# Side chains at the interface: a minibinder for a DUF192 protein

The starting design is an 86-residue minibinder that rests its N-terminal loop and first two helices against a loop-rich surface of a DUF192 domain-containing protein from Pseudomonadota. All structures and binding outcomes here come from computation, not measurement.

Target: MKKRSSVLRSSIASVLCAAAFSAAAQGGGASLPVAELGAGMYRIEAEVAHTADARQTGLMHRVAMPLHRGMVFVFPEEGAHCMWMRNTHLSLSVAFIDARGKILNIERMAPRTEVNHCAAAPARFALEMNAGWFEERGIAAGALLRGIDRLPAPR

Starting binder: PLWNPEVMIEDIEKLAKELEEEGFDEEKFEKFKEKAVSMVDGLAAMPEEEREEFVERLREALKRVRKVEGAAEWAEEFMKKHGLEE

Predicted complex (target, then binder):
Amino acid sequence: MKKRSSVLRSSIASVLCAAAFSAAAQGGGASLPVAELGAGMYRIEAEVAHTADARQTGLMHRVAMPLHRGMVFVFPEEGAHCMWMRNTHLSLSVAFIDARGKILNIERMAPRTEVNHCAAAPARFALEMNAGWFEERGIAAGALLRGIDRLPAPR
Amino acid sequence: PLWNPEVMIEDIEKLAKELEEEGFDEEKFEKFKEKAVSMVDGLAAMPEEEREEFVERLREALKRVRKVEGAAEWAEEFMKKHGLEE
């Protein structure tokens, strides 16, 4: 039975729960794909922002994120892309990543700030994790991120 | 999330119009300055062929703020520093 993903069927008794789930629409509507990535010895479960709407929403409005979870942004073209923290309550670190999976630079991003954090060289991806995640694990610029070759193409 | 130049330039234009129409307001002026600096940084990271519309809109917003007593000196210096005069 494939109706476990259908929240509508359980809405009879849970109208208030449906309202709570509608607040999660900040994820670009439908739930995003999740991909497994690797950095050093650490496994990452990243939501994949590969559509324009998903990239613009990012992690906006989220109030918590497990330490092993993050978001990987897939850009249509390599470039000096910038990230900001508009409407973003989490404290995040972003790693900018080239087409080979090499981390270019890592920046901490304070909640609800609109300063730009930009790739130091042409980036194809960005990975957002909880603030300090990379430093606490000894992961720095020059490190290779695994799993990016299997990410869906940008749309 | 990915920085959105359209959203930011719209905010900049709104603040510039409010400052021009309502007069100097320190809080709005500080917000305008922060966004203008961030906008220039984002434009520099943008492919050159995609910048033109945003550069022009930023220039026009700065011209509005340049008319505002209390903000004009900063706006003139900012425009000169970043090649936005005209």

The binder's P1, L2 and W3 form backbone-to-backbone hydrogen bonds with the target's W84, R55 and C82, respectively. Helix 1 lies against target W84 and R86, while helix 2 meets E114, N116 and A80.

## W3F and V7E

Binder W3 packs against target C82, M83, W84 and N116, and binder V7 against W84 and R86. What happens with a smaller ring at one position and an acid at the other?

The pair comes out far behind the start in the prediction, with no reliable placement on the target. Either substitution could weaken the packing around W84.

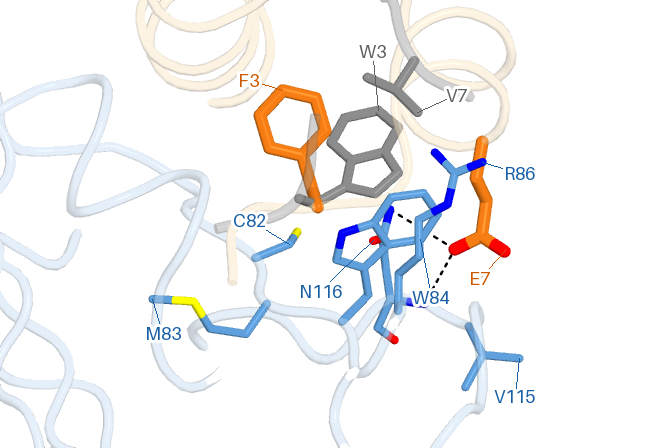
W3F and V7E near target C82, W84, R86 and N116, with old side chains gray, new ones orange and target residues blue. Each close-up shows one of several predicted models, with close polar atoms joined by dashes; some don't hold up in repeat predictions, and the text doesn't count them.

## W3Q

Can glutamine take over from binder W3 against target C82, M83, W84 and N116?

In the prediction, this variant falls far behind the start, and its position is uncertain. A flexible, polar amide probably cannot replace the broad packing surface of an indole.

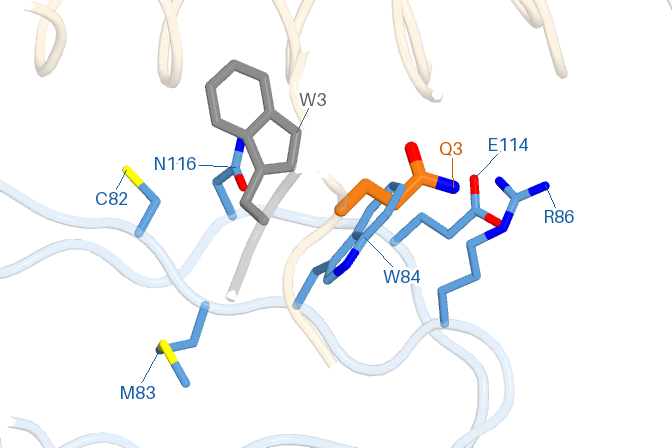
W3Q laid onto the earlier design's pose, near target C82, M83, W84 and N116.

## W3H and M8R

Suppose histidine replaces binder W3, while arginine replaces binder M8, which also leans on target W84. How does the design fare?

It comes out far behind the start, without a dependable predicted pose. Both substitutions put more polar groups near W84, a plausible cost that this round cannot divide between them.

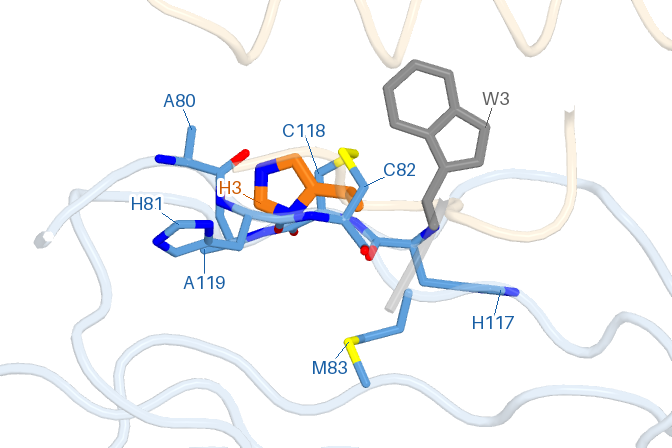
W3H superimposed on the earlier pose, near target H81, C82 and M83.

## P1D

Binder P1 nestles against target T57, M60 and W84. Does aspartate suit that spot?

The prediction puts it far behind the start and settles on no clear arrangement. Proline's nonpolar ring likely suits the methionine and tryptophan better than a carboxylate, which is costly to pull out of water.

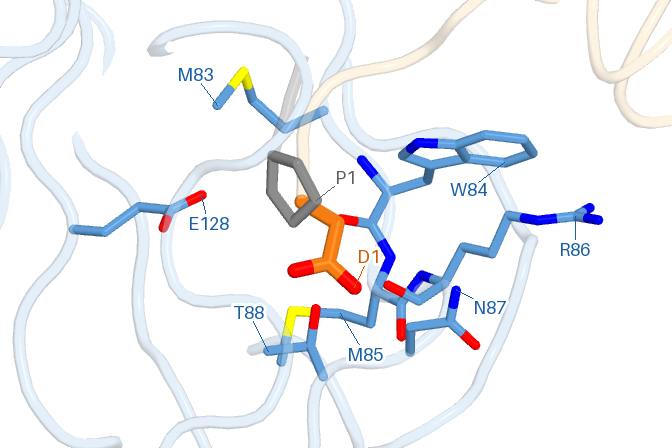
P1D laid onto the earlier pose, near target W84, R86 and E128.

## D11M

Binder D11 forms a salt bridge with target R86 but also sits near the negative E114. What comes of removing its charge with methionine?

This design comes out behind the start in the prediction. M11 packs against target W84, binder N4 gains contact with Q56, and binder K35 no longer lies near the like-charged R86. Apparently these changes do not repay the lost salt bridge.

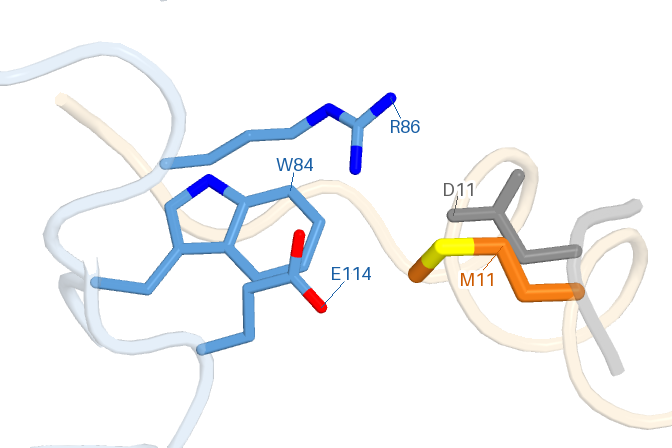
D11M beside target W84, R86 and E114.

## L2P and S38E

Binder L2 touches target R55, F75 and M83, with backbone hydrogen bonds to R55 and W84. Binder S38 hydrogen-bonds to target E114 and N116. What do proline and glutamate do in their places?

Together they land far behind the start in the prediction, with no trustworthy pose. Proline lacks a backbone NH to donate, and glutamate brings negative charge toward E114, so either might be responsible.

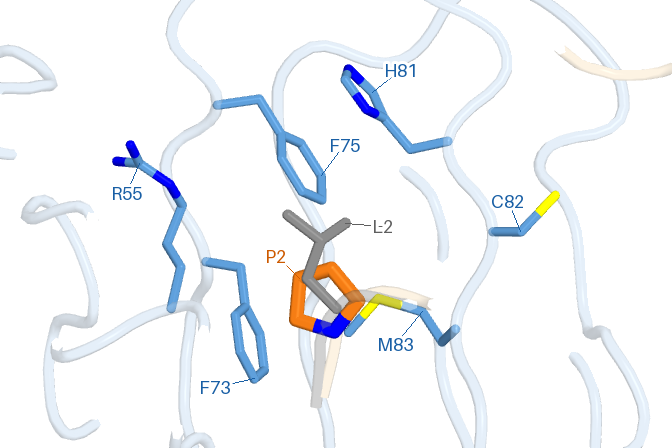
L2P among target R55, F75 and M83.

## P1D and V7I

What if aspartate replaces binder P1, beside target T57, M60 and W84, while isoleucine enlarges binder V7, beside W84 and R86?

The predicted result is far behind the start, and the binder's placement is unresolved. P1D does that alone, so we learn little about isoleucine except that it brings no rescue.

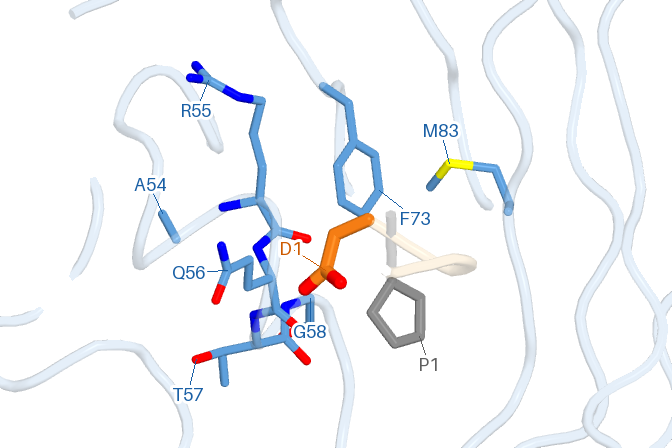
P1D superimposed on the earlier pose, near target R55, Q56 and T57.

## N4W

Binder N4 only grazes target Q56 and W84. How does a bulky tryptophan fare here?

It comes out ahead in the prediction, making N4W the running best. W4 packs against Q56, and its larger surface probably makes more of a marginal contact.

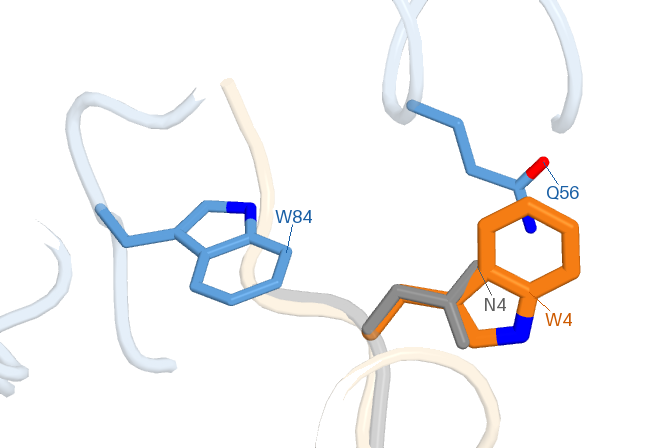
N4W beside target Q56 and W84.

## P1K and L2F

Binder P1 rests on target T57, M60 and W84, and L2 on R55, F75 and M83. Do lysine and phenylalanine fit these sites?

The prediction leaves the pair far behind the running best, with no convincing docked position. The charge may be unwelcome, or the rigid ring may fit poorly where leucine sits.

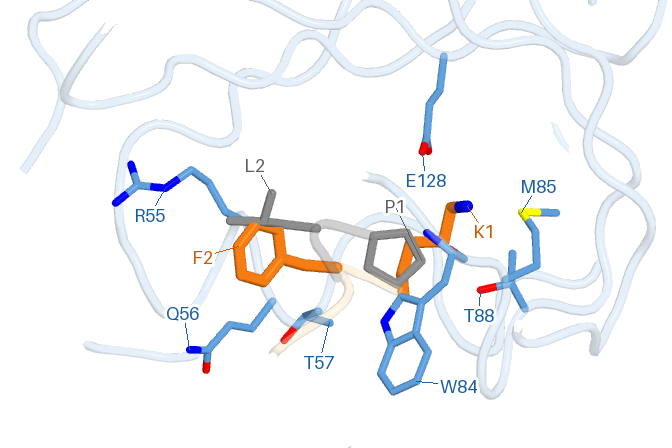
P1K and L2F laid onto the earlier pose, near target R55, T57 and W84.

## M8K

Binder M8 lies against target W84. Can lysine, also long and flexible, do the same job?

Lysine comes out far behind the running best, and the predicted complex is unreliable. The likely lesson is that W84 favors a nonpolar neighbor here, and nearby target R86 may also repel the charge.

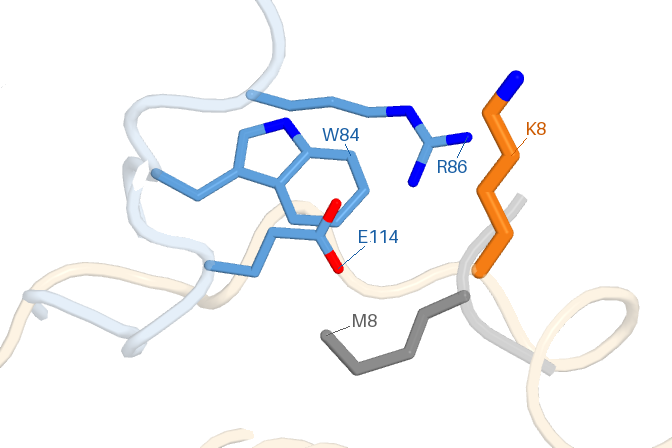
M8K superimposed on the earlier pose, near target W84, R86 and E114.

## D41T

Binder D41, in helix 2, has no lasting contact with the target. Does switching to threonine matter?

This substitution comes out far ahead in the prediction and joins N4W in the running best. T41 packs against target N116. A small, neutral side chain with a methyl group can probably settle where aspartate prefers to stay in water.

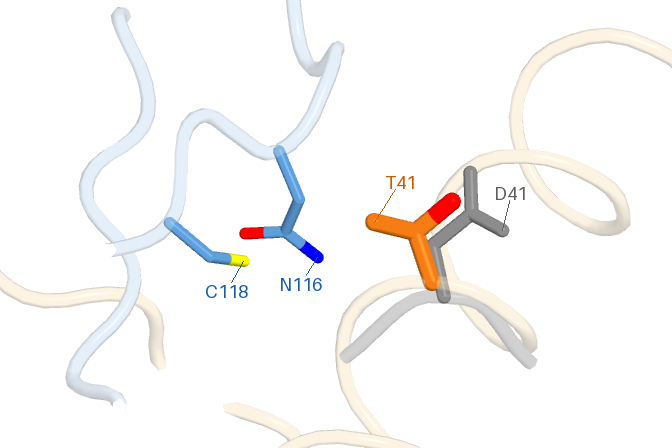
D41T beside target N116 and C118.

## W4N and A44K

Binder W4, which touches target Q56, returns to asparagine, while A44, in helix 2 and without a stable target partner, becomes lysine. Where does that leave the design?

It comes out ahead in the prediction, so the running best now carries D41T and A44K. N4 both packs against and hydrogen-bonds to Q56, whereas K44 finds no consistent partner. Since tryptophan was favored earlier, the contacts do not fully explain the gain, and neither substitution can take sole credit.

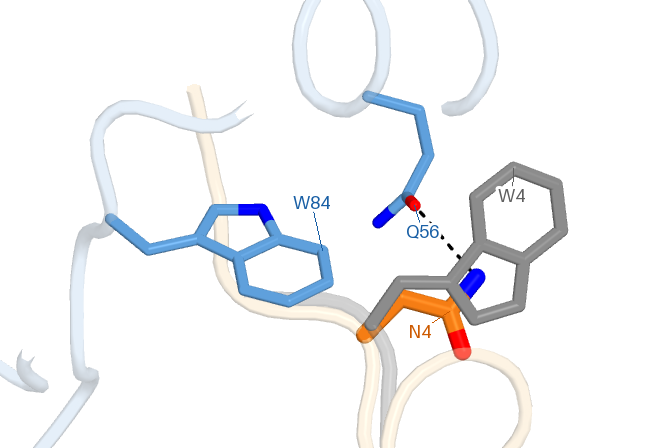
W4N beside target Q56 and W84.

## W3H

In the running best, binder W3 touches target C82, W84 and N116. What does histidine do there on its own?

The prediction places it far behind. H3 keeps the backbone bond and packing with C82 but loses W84 and N116. Elsewhere, binder N4 gains contact with target W84, and binder A45 loses C118. The smaller ring seems unable to span the site.

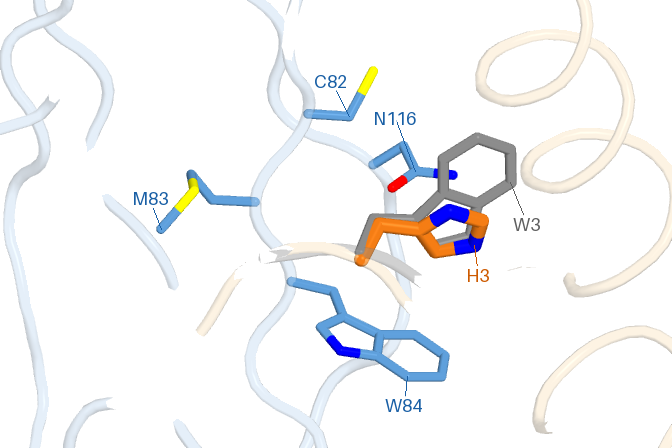
W3H among target C82, W84 and N116.

## P1Y

How does tyrosine compare with binder P1 against target T57, M60 and W84?

The two come out about level in the prediction, and proline stays. Y1 retains proline's contacts, adds packing with target Q56, G58, F73 and R86, and hydrogen-bonds to R86's backbone and, through its own backbone, to E128. Binder L2 gains a backbone bond to Q56. The extra contacts bring no clear advantage, perhaps because accommodating the larger residue has its own cost.

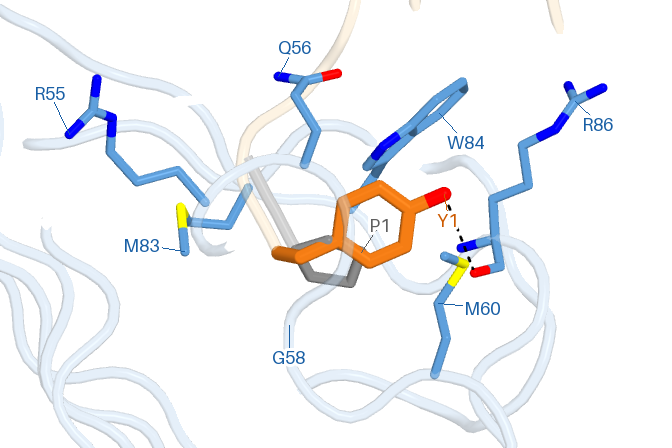
P1Y among target Q56, G58, M60, W84 and R86.

## L2K and W3F

Binder L2 contacts target R55, F75 and M83, while W3 contacts C82, W84 and N116. What follows when they become lysine and phenylalanine?

The variant ends far behind the running best in the prediction. K2 loses M83 and gains a hydrogen bond to target H81, while F3 keeps tryptophan's partners. Binder P1 also loses target T57, and N4 loses Q56. The whole loop may sit less snugly, though either substitution could be the cause.

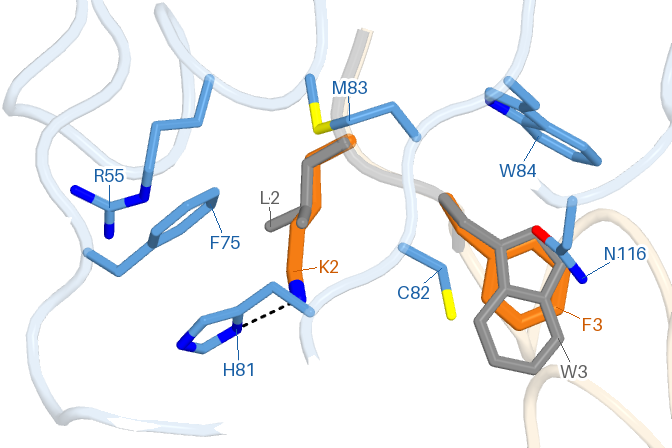
L2K and W3F among target F75, H81, M83, W84 and N116.

## E20A

Binder E20, in helix 1, makes no sustained contact with the target. What is the effect of trimming it to alanine?

The prediction is essentially unchanged, and the running best keeps E20. A20 likewise stays clear of the target, which probably explains the tie. Binder M8 loses a contact with target E114 at no evident cost.

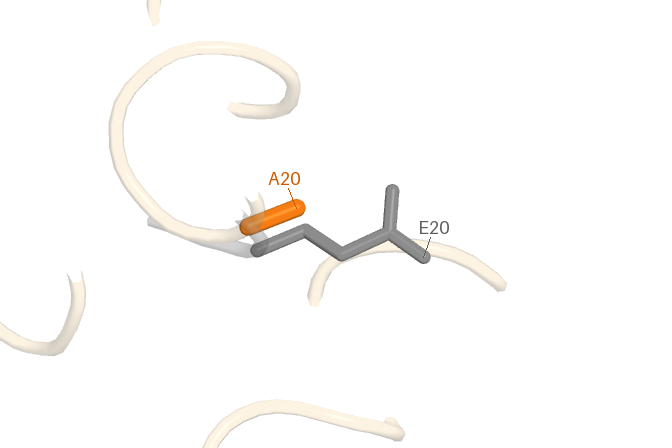
E20A, with no target residue close enough to draw.

## What this target wants from a binder

The best design overall carries D41T and A44K and comes out far ahead of the start in the prediction, with a confidently modelled interface.

Final binder: PLWNPEVMIEDIEKLAKELEEEGFDEEKFEKFKEKAVSMVTGLKAMPEEEREEFVERLREALKRVRKVEGAAEWAEEFMKKHGLEE

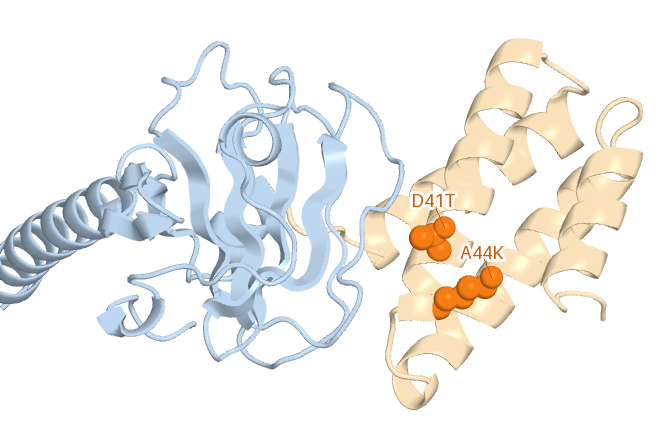
The whole final complex, with the target pale blue, the binder pale orange and the side chains changed by D41T and A44K as orange spheres.

The predictions favor an N-terminal loop that pairs its backbone with target R55, C82 and W84 and packs with uncharged side chains. That means proline or tyrosine at binder position 1 and tryptophan at 3. Leucine is the supported choice at 2, although its replacements are tested only alongside other substitutions. Position 4 can meet target Q56 with asparagine or tryptophan.

In helix 1, they favor nonpolar V7 and M8 against target W84, with D11 bridging to R86. In helix 2, the best design keeps K35 paired with target E114, S38 hydrogen-bonded to E114 and N116, and A45 against A80 and C118. Neutral threonine at binder position 41, against N116, gives the clearest single predicted gain, while the contribution of K44 remains uncertain.

The predictions argue against aspartate at binder positions 1 and 41, smaller polar residues at 3, lysine at 8, and trading the salt bridge at 11 for nonpolar packing.